The target is an archaeal FAS1 domain-containing protein.

Target sequence: MENIKMLNIIEVTSKEGGFSTLLKAAKVAGLVDTLSNDGPFTLFAPTDDAFSKIPSETLKELLNEPEKLKKILEFHVVKGKIMTSAAKDMTEPMEVETLNGKKLKLDPFKHLINDEAQFVKPDVEADNGVIHIIDTVLMPS

Starting antibody Fv, numbered sequentially along each chain: VH: QVQLQQSGGGSVKPGGSLKLSCSASGFTFSKYEMSWVRQTPEKRLEWVASMTSKGYTSYPDTVKGRFTISRDTVKNIVYLQMSSLRSEDTAMYYCVRREYPDYYWGQGTTVTVSS VL: DVLLTQTPLSLPVSLGEQASISCRSSQSLYLYFGINVLEWYLQKPGQSPKLLIYKASDRASGVPDRFSGSGSGTDFTLKISRVEAEDLGIYYCFQNLGGRPTFGGGTKLEIK

A model of the two together, with the target as the first chain:
Amino acid sequence: MENIKMLNIIEVTSKEGGFSTLLKAAKVAGLVDTLSNDGPFTLFAPTDDAFSKIPSETLKELLNEPEKLKKILEFHVVKGKIMTSAAKDMTEPMEVETLNGKKLKLDPFKHLINDEAQFVKPDVEADNGVIHIIDTVLMPS
Amino acid sequence: QVQLQQSGGGSVKPGGSLKLSCSASGFTFSKYEMSWVRQTPEKRLEWVASMTSKGYTSYPDTVKGRFTISRDTVKNIVYLQMSSLRSEDTAMYYCVRREYPDYYWGQGTTVTVSS
Amino acid sequence: DVLLTQTPLSLPVSLGEQASISCRSSQSLYLYFGINVLEWYLQKPGQSPKLLIYKASDRASGVPDRFSGSGSGTDFTLKISRVEAEDLGIYYCFQNLGGRPTFGGGTKLEIK
């Protein structure tokens, strides 16, 4: 192979494995093209284990409600590339606006996102941003 | 200025109950995590309850199921309901608002559990 | 939950001497953010604890430079270069990973 293509967020997420529910949800919500081609983004990517914490009937309902699902998934996406190294100079938790329009709280002093999720594996770089793998699905309040 | 004024302490027998109160002023009460930390007679500090601004509660195993944190956002009061009290629960109880990197601490209230 | 072990439990000193207090964590406090989320507090007699050091080595506002923190991961040290009478009390290390805080057992700094 003479050329090595940098992978976008969708391709990196697929290659990491364990994100079958997230990728299905992104397709149902119509976000695949956005996450593949636009950016730069920071994606907080829940694992399949994170999704298993949601009652299965609730998850089935969400997968049949594309507009509601899109709002939930957009709550996991922030414009710009936010690496964990940004915490070095922080003196307090930071709020960032998501594609949903609502804000996430990033708290490196507790290792928590939105007071509910912890990192599984942060700083997974992609062509069009960065992925932070998390253990809990973030719910907009 | 931040002020945390505590009340509700006292003496009880094992198995008894008490409800501690902490009146908060000088900040946007609903925006902050509130916690209870106790100091034993041996001067050990132990966290016993937290409630985040989103209403999530957490407890260490030593008090889980016996202690409940709650808040009244109209009156700006945080409570600690303590049940099934044991002698090892004897301590000075502090109401705490955490603002990283510092805590704002109430004045403390003493709870004594003895027969 | 994270266990913090402090040594010594009691530290008698003469005024003007150096004091050194150790805190060991059962798990690393240096995870993904390039910071050590370890704090040091001083509780003077009759007072609530007050922050001295955060991020393992950063002094809180108004804390004299005779206080210094060091260490990384699981092993941390607080040093007082020249102990003054106002420094006497009980020192605690502290962590709050996952929103489940724990304290070290405390070190009483007292006059010899």
């Amino acid at each position: 192979m003479e050329n090595i293509k940098m992978l976008n967020i969708i391709e990196v997420t697929s290659k990491e494995g364990g994100f079958s529910t997230l990728l299905k949800a992104a397709k149902v919500a119509g976000l695949v093209d956005t996450l593949s081609n636009d950016g730069p983004f920071t994606l907080f990517a829940p694992t399949d284990d994170a999704f298993s914490k949601i009652p299965s009937e609730t998850l089935k309902e969400l997968l049949n409600e594309p507009e509601k699902l899109k709002k939930i998934l957009e709550f996991h996406v922030v414009k710009g590339k936010i690496m964990t190294s940004a915490a070095k100079d922080m003196t307090e938790p930071m709020e960032v606006e998501t594609l949903n329009g609502k804000k996430l709280k990033l708290d490196p002093f507790k290792h928590l996102i939105n007071d509910e999720a912890q990192f599984v594996k942060p700083d997974v770089e992609a062509d069009n941003g960065v992925i932070h793998i998390i253990d809990t699905v973030l719910m907009p309040s | 200025q931040v002020q945390l004024q505590q009340s509700g302490g006292g003496s009880v027998k094992p198995g008894g109950s008490l409800k501690l109160s902490c009146s908060a002023s000088g900040f946007t009460f609903s925006k902050y995590e509130m916690s209870w930390v106790r100091q034993t007679p041996e001067k050990r500090l132990e966290w016993v309850a937290s409630m985040t601004s989103k209403g999530y509660t957490s407890y260490p195993d030593t008090v889980k199921g016996r202690f409940t944190i709650s808040r009244d956002t109209v009156k700006n009061i945080v409570y600690l309901q303590m049940s099934s009290l044991r002698s090892e629960d004897t301590a000075m109880y502090y109401c705490v608002r955490r603002e990283y990197p510092d805590y704002y601490w109430g004045q403390g209230t003493t709870v004594t559990v003895s027969s | 939950d994270v266990l913090l072990t402090q040594t010594p439990l009691s530290l008698p000193v003469s005024l003007g001497e150096q004091a050194s207090i150790s805190c060991r964590s059962s798990q690393s406090l240096y995870l993904y953010f390039g910071i050590n989320v370890l704090e040091w507090y001083l509780q003077k007699p009759g007072q609530s604890p007050k922050l001295l050091i955060y991020k393992a080595s950063d002094r809180a506002s108004g804390v004299p430079d005779r206080f210094s923190g060091s260490g990384s991961g699981t092993d941390f040290t607080l040093k007082i270069s020249r102990v003054e009478a106002e420094d006497l009390g009980i020192y605690y290390c502290f962590q709050n990973l996952g929103g489940r805080p724990t304290f070290g057992g405390g070190t009483k700094l007292e006059i010899k």

Every structure and binding effect here comes from computation, not experiment.

## Step 1: Heavy-chain 56

Problem: The starting design is the reference, the best so far. Its heavy-chain Tyr56, in CDR-H2, grazes target Asp115 and Glu116. Would Y56I hurt its grip?

Solution: No, predicted binding holds steady. Ile56 packs against Asp115, apparently adding little, and the reference stays.

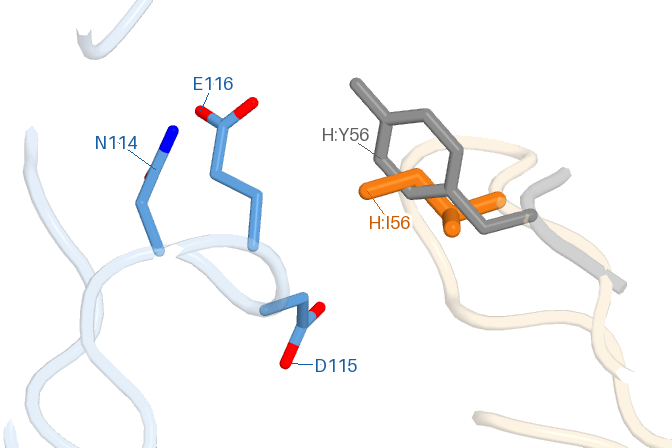
Heavy-chain Y56I near target Asp115 and Glu116, with the old side chain gray, the new one orange and target residues blue. Throughout, dashed lines are the polar contacts of just the one model drawn; the text goes by what most predictions agree on, which may be fewer bonds.

## Step 2: Heavy-chain 33, light-chain 96

Problem: Heavy-chain Glu33 (CDR-H1) forms a salt bridge with target Lys110, while light-chain Asn96 (CDR-L3) brushes Phe109 and Lys110. Good or bad for binding: E33Q/N96K?

Solution: Very bad in the prediction, with no reliable pose. Removing a negative charge and adding a positive one beside Lys110 may repel it, though neither mutation is tested alone.

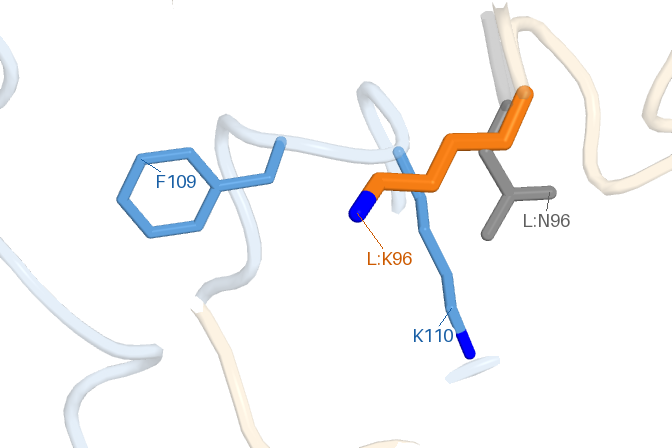
Light-chain N96K overlaid on the reference pose, near target Phe109 and Lys110.

## Step 3: Heavy-chain 100, light-chain 97

Problem: Heavy-chain Tyr100 (CDR-H3) rests on target Phe109, and light-chain Leu97 (CDR-L3) hardly reaches Lys110 and His111. How does Y100F/L97N affect the bound state?

Solution: It is predicted to be stabilised, and this variant becomes the reference. Phe100 packs against both Thr91 and Phe109, while Asn97 hydrogen-bonds to Gln118, although CDR-L1 loses contact with Thr84. A more hydrophobic ring and a new polar partner could each contribute.

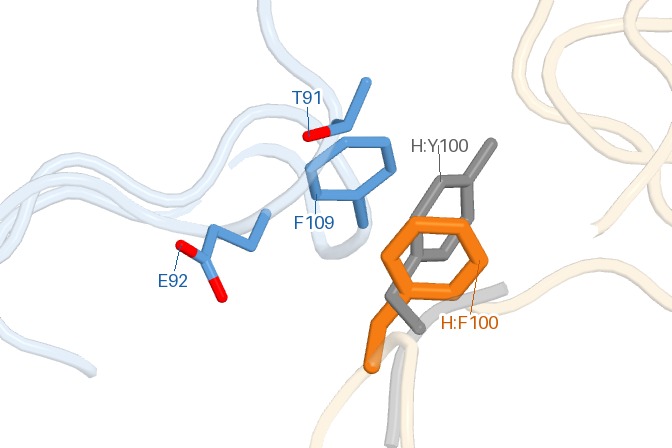
Heavy-chain Y100F with target Thr91, Glu92 and Phe109.

## Step 4: Light-chain 96 and 98

Problem: Light-chain Asn96 skims target Phe109 and Lys110, and Gly98 shares a backbone-to-backbone hydrogen bond with Lys110. Would N96Y/G98N loosen the grip?

Solution: Yes, predicted binding weakens, so the reference stays. Tyr96 packs on Lys110 and Asn98 on Gln118, but position 98 loses its backbone bond. Larger residues may fit this loop poorly.

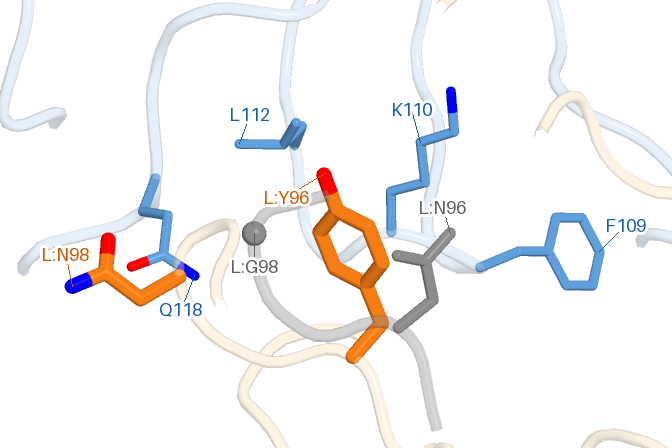
Light-chain N96Y/G98N with target Lys110, Leu112 and Gln118.

## Step 5: Light-chain 37

Problem: Light-chain Val37, in CDR-L1, lies against target Phe109. Is V37F good or bad for binding?

Solution: Neither, by the prediction, and it is not kept. Phe37 reaches Pro108 as well as Phe109, but light-chain Phe33 loses contact with target Asp107, so the changes may cancel.

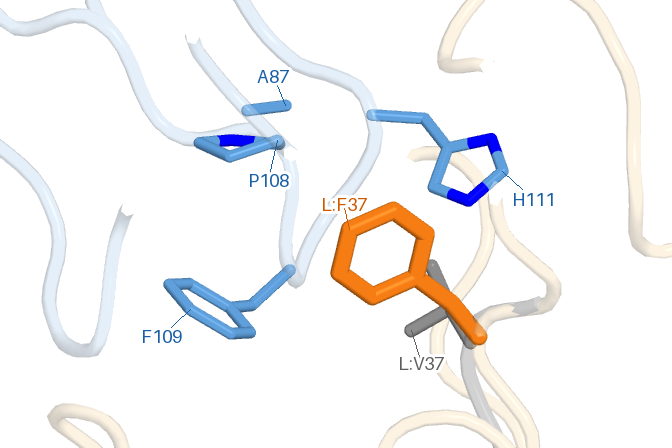
Light-chain V37F with target Pro108, Phe109 and His111.

## Step 6: Light-chain 32

Problem: Light-chain Tyr32 (CDR-L1) packs on target Phe119 and Pro122 and hydrogen-bonds to the Val120 backbone. What does Y32T do to the bound state?

Solution: It stabilises the modelled complex, giving a new reference. Thr32 retains the packing and trades the Val120 bond for backbone and side-chain hydrogen bonds to His111. Light-chain Tyr54 also replaces Val37 against target Phe109. The smaller, polar residue probably lets the loop settle more snugly.

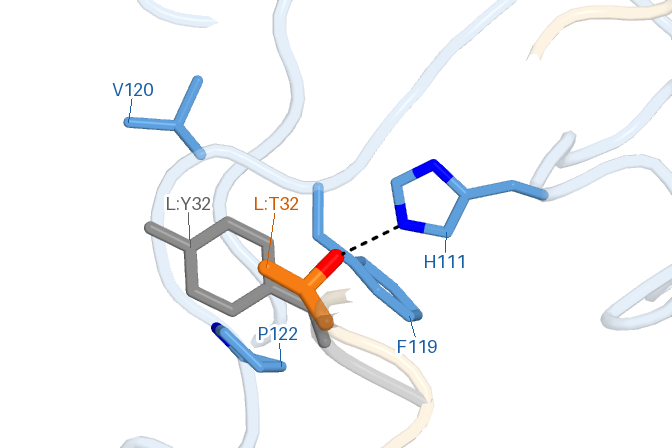
Light-chain Y32T with target His111, Phe119, Val120 and Pro122.

## Step 7: Light-chain 34

Problem: Light-chain Gly34 (CDR-L1) makes only glancing contact with target Lys88. Would G34K harm binding?

Solution: No, binding is expected to stay about level, and the reference is unchanged. Lys34 forms a salt bridge with Asp123, perhaps worth little because both charges give up favourable contact with water.

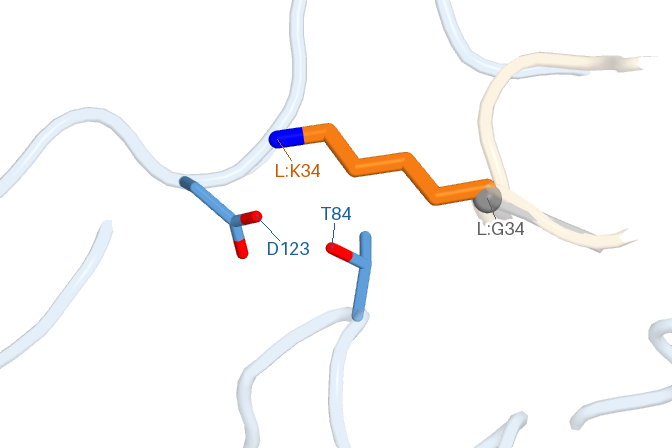
Light-chain G34K with target Thr84 and Asp123.

## Step 8: Heavy-chain 101, light-chain 99

Problem: Heavy-chain Pro101 (CDR-H3) leans on target Glu92, and light-chain Gly99 (CDR-L3) grazes Lys110 and Leu112. Good or bad: P101E/G99L?

Solution: Very bad for predicted binding, and no convincing complex emerges. The new glutamate could repel target Glu92, the leucine could crowd the Lys110 loop, or both.

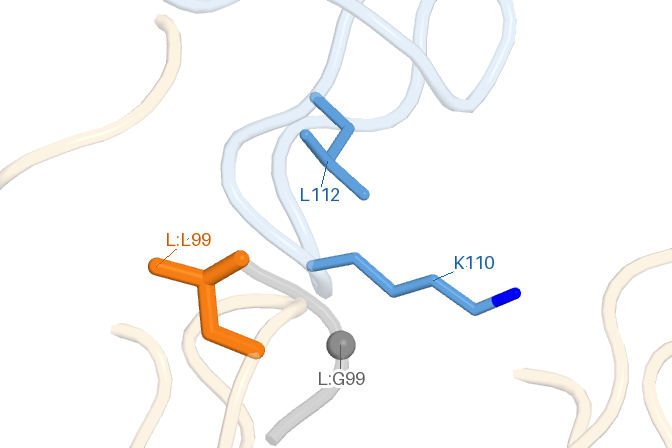
Light-chain G99L overlaid on the reference pose, near target Lys110 and Leu112.

## Step 9: Light-chain 55 and 98

Problem: Light-chain Lys55 (CDR-L2) hydrogen-bonds to the backbone of target Ala87, Lys88 and Met90 and packs on Phe109. Light-chain Gly98 bonds to the Lys110 backbone. How would you characterise the impact of K55P/G98T?

Solution: The modelled complex is severely destabilised, leaving no trustworthy pose. Proline cannot replace lysine's amine, which suits the carbonyls at the end of a target helix. Branched threonine may also strain CDR-L3.

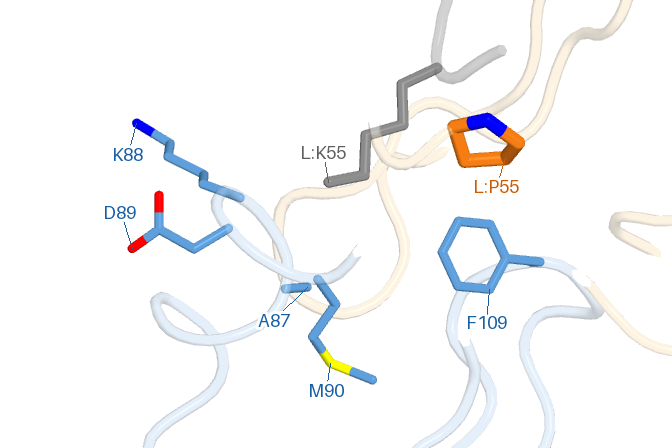
Light-chain K55P overlaid on the reference pose, near target Ala87, Lys88 and Met90.

## Step 10: Light-chain 54 and 55

Problem: Light-chain Tyr54, a framework residue, packs on target Phe109, as does Lys55 while it bonds to the Ala87, Lys88 and Met90 backbone. Would Y54I/K55Y hurt the grip?

Solution: Yes, predicted binding falls sharply. Ile54 finds no lasting contact, and Tyr55 only brushes Ala87 and Phe109. Heavy-chain Glu99 also loses its salt bridge to target Lys105, suggesting that the disruption spreads across the interface.

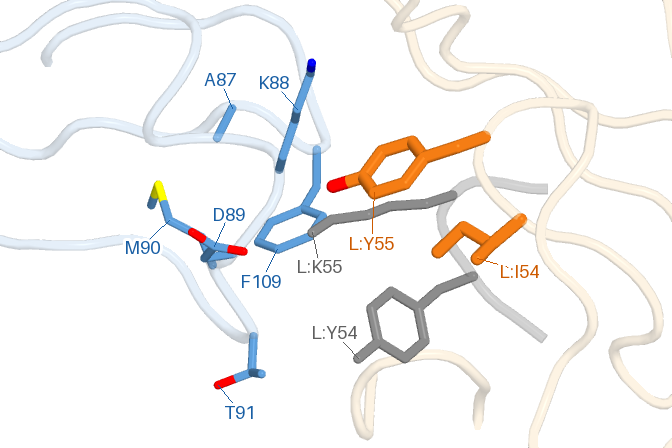
Light-chain Y54I/K55Y with target Ala87, Lys88, Met90 and Phe109.

## Step 11: Light-chain 55 and 97

Problem: Light-chain Lys55 holds that same stretch of target backbone, while Asn97 now hydrogen-bonds to target His111 and Gln118. Is K55Y/N97D good or bad?

Solution: Very bad, according to the prediction, which yields no dependable pose. Tyrosine lacks lysine's charged amine, and aspartate cannot donate side-chain hydrogen bonds as asparagine does. Either loss could matter.

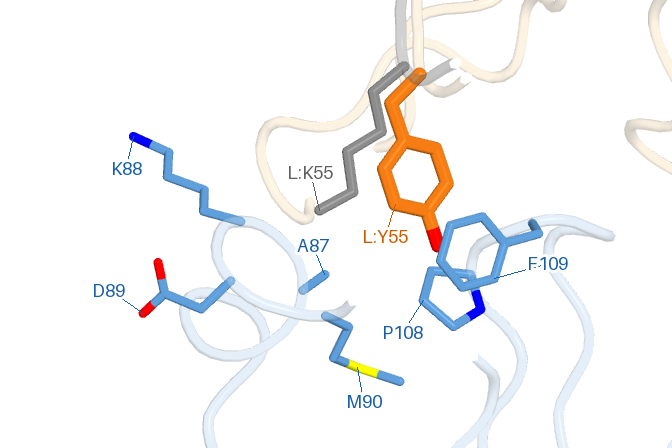
Light-chain K55Y overlaid on the reference pose, near target Ala87, Lys88, Met90 and Phe109.

## Step 12: Light-chain 97 and 98

Problem: Light-chain Asn97 bonds to target His111 and Gln118, and Gly98 to the Lys110 backbone. How does the bound state respond to N97L/G98L?

Solution: It is predicted to be destabilised, so the reference stands. Leu98 keeps the backbone bond and packs on Leu112 and Gln118, but Leu97 scarcely touches the target. Light-chain Thr32 also loses its backbone bond to His111. The added packing apparently cannot repay the lost hydrogen bonds.

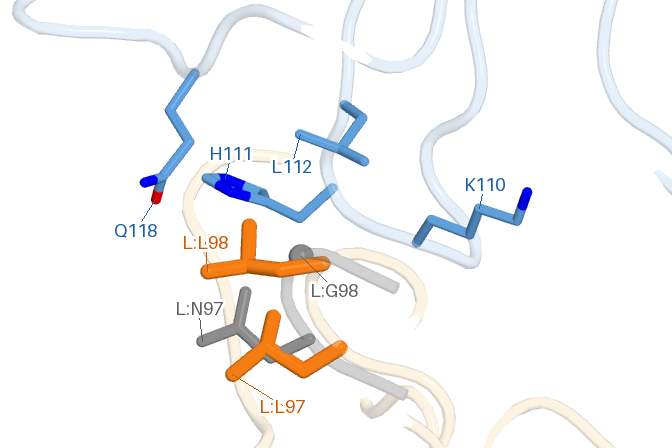
Light-chain N97L/G98L with target Lys110, His111, Leu112 and Gln118.

## Step 13: Light-chain 33 and 99

Problem: Light-chain Phe33 (CDR-L1) nestles among target Ala87, Asp107, Pro108, His111 and Phe119, while Gly99 skims Lys110 and Leu112. Would F33Y/G99W weaken the grip?

Solution: Yes, greatly in the prediction, and no credible pose remains. A hydroxyl may sit badly in this largely nonpolar pocket, and tryptophan, like leucine earlier, may be too large for position 99.

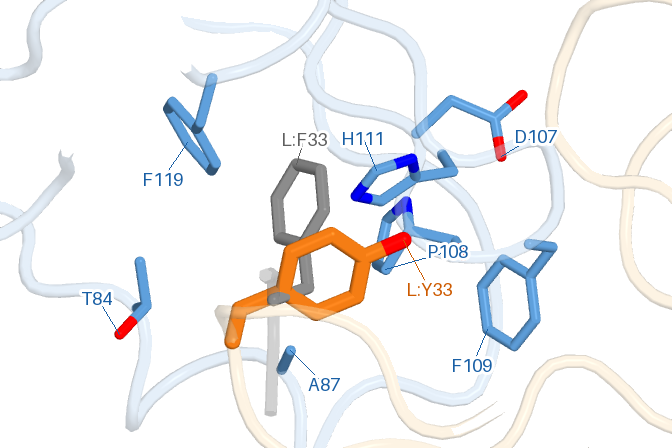
Light-chain F33Y overlaid on the reference pose, near target Ala87, Pro108, His111 and Phe119.

## Step 14: Light-chain 33 and 96

Problem: Light-chain Phe33 fills that pocket, and Asn96 lightly touches target Phe109 and Lys110. Good or bad for binding: F33Y/N96Y?

Solution: Very bad, as modelled. Tyr96 packs on Lys110, but Tyr33 keeps only Ala87, Pro108 and Phe119, and light-chain Thr32 stops bonding to His111. CDR-L1 seems to be displaced, though either mutation could be responsible.

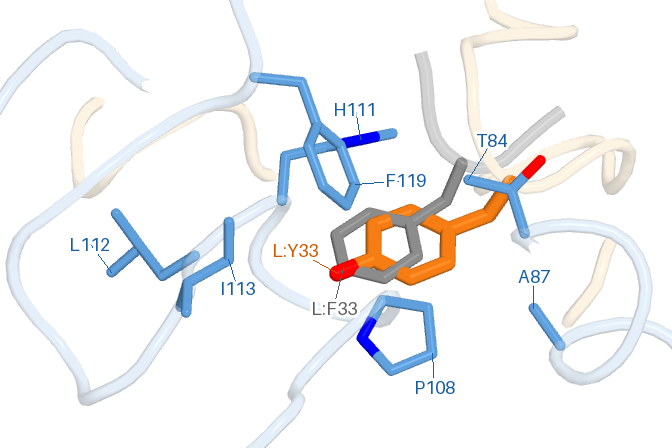
Light-chain F33Y with target Ala87, Pro108, His111 and Phe119.

## Step 15: Light-chain 31 and 96

Problem: Light-chain Leu31 (CDR-L1) rests on target His111, and Asn96 grazes Phe109 and Lys110. What is the impact of L31F/N96D on the bound state?

Solution: It is strongly destabilised in the prediction. Phe31 still packs on His111, and Asp96 meets Lys110 without forming a salt bridge. Heavy-chain Arg98 ends up near the like-charged Lys110, and light-chain Thr32 loses its backbone bond to His111. These shifts may contribute, but the contacts do not fully explain so large a drop.

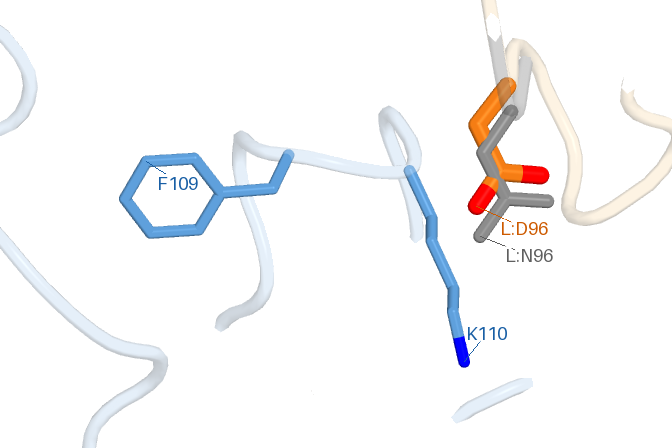
Light-chain N96D with target Phe109 and Lys110.

## Step 16: Light-chain 31 and 33

Problem: Light-chain Leu31 packs on target His111, and Phe33 sits in its pocket between Ala87 and Phe119. Would L31P/F33Y hurt binding?

Solution: Yes, predicted binding weakens, and the reference is retained. Pro31 stays on His111. Tyr33 hydrogen-bonds to the His111 backbone but lets go of Ala87, Asp107 and Pro108. Its hydroxyl may find a partner at the expense of the ring's fit, and proline may also reshape the loop.

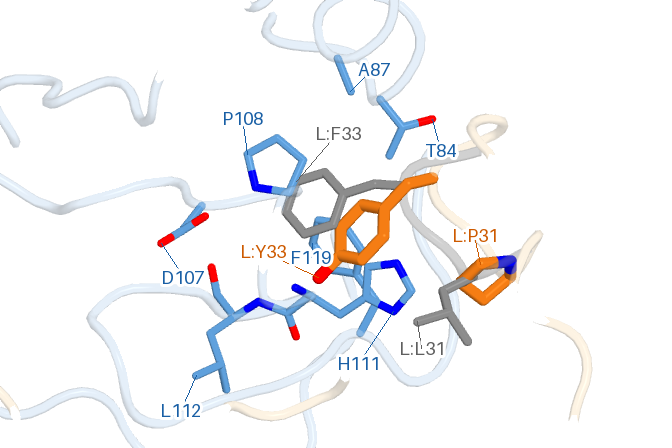
Light-chain L31P/F33Y with target Ala87, Pro108, His111 and Phe119.

## Step 17: Heavy-chain 33, light-chain 37

Problem: Heavy-chain Glu33 forms its salt bridge with target Lys110, and light-chain Val37 now only brushes Pro108 and Phe109. Is E33W/V37G good or bad for binding?

Solution: Good in the prediction, and it becomes the reference. Trp33 packs on Lys110, Leu112 and Asp115 and hydrogen-bonds to Asp115, while Gly37 just grazes His111. Heavy-chain Lys54 gains a salt bridge to target Glu116 and a bond to the Met139 backbone, although light-chain Thr32 and Asn97 lose their bonds to His111. The broad indole ring plausibly outweighs the old salt bridge, but its effect cannot be separated from that of V37G.

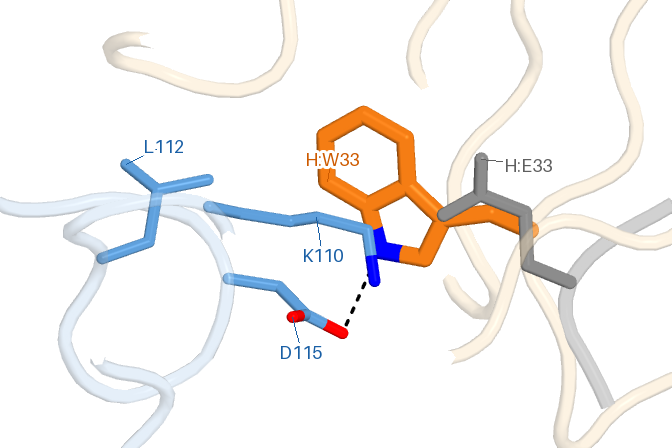
Heavy-chain E33W with target Lys110, Leu112 and Asp115.

## What the predictions favor

The best design carries heavy-chain E33W/Y100F and light-chain Y32T/V37G/L97N. It has a confidently modelled interface and far better predicted binding than the start.

Final sequence: VH: QVQLQQSGGGSVKPGGSLKLSCSASGFTFSKYWMSWVRQTPEKRLEWVASMTSKGYTSYPDTVKGRFTISRDTVKNIVYLQMSSLRSEDTAMYYCVRREFPDYYWGQGTTVTVSS VL: DVLLTQTPLSLPVSLGEQASISCRSSQSLYLTFGINGLEWYLQKPGQSPKLLIYKASDRASGVPDRFSGSGSGTDFTLKISRVEAEDLGIYYCFQNNGGRPTFGGGTKLEIK

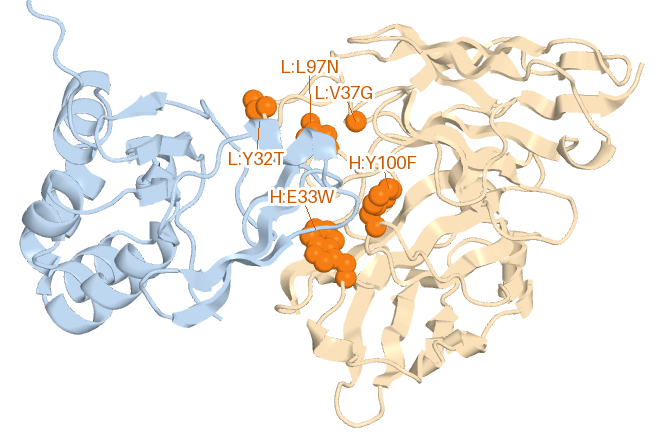
The final complex, with the target pale blue, the binder pale orange and side chains that differ from the start as orange spheres.

The predictions favor surrounding the target's Pro108 to Leu112 stretch with hydrophobic and aromatic residues. Light-chain Phe33 fills the pocket beside Pro108 and His111, with Leu31 on His111 and a small threonine at 32 against Phe119 and Pro122. Heavy-chain Phe100 and light-chain Tyr54 flank target Phe109, while heavy-chain Trp33 covers Lys110 and Leu112.

Well-placed polar groups complete the modelled interface. Light-chain Lys55 binds the backbone around target Lys88, and light-chain Asn97 pairs with Gln118. Light-chain Gly98 and Gly99 bond to the Lys110 backbone. Heavy-chain Glu99 forms salt bridges with target Lys105 and Lys110, and heavy-chain Lys54 with Glu116.

In the light chain, the predictions argue against tyrosine at 33, replacing Lys55 or Asn96, and enlarging Gly98 or Gly99. These warnings all come from paired mutations, so individual blame remains uncertain. Extra contacts from heavy-chain Ile56, light-chain Phe37 or light-chain Lys34 bring no clear predicted gain.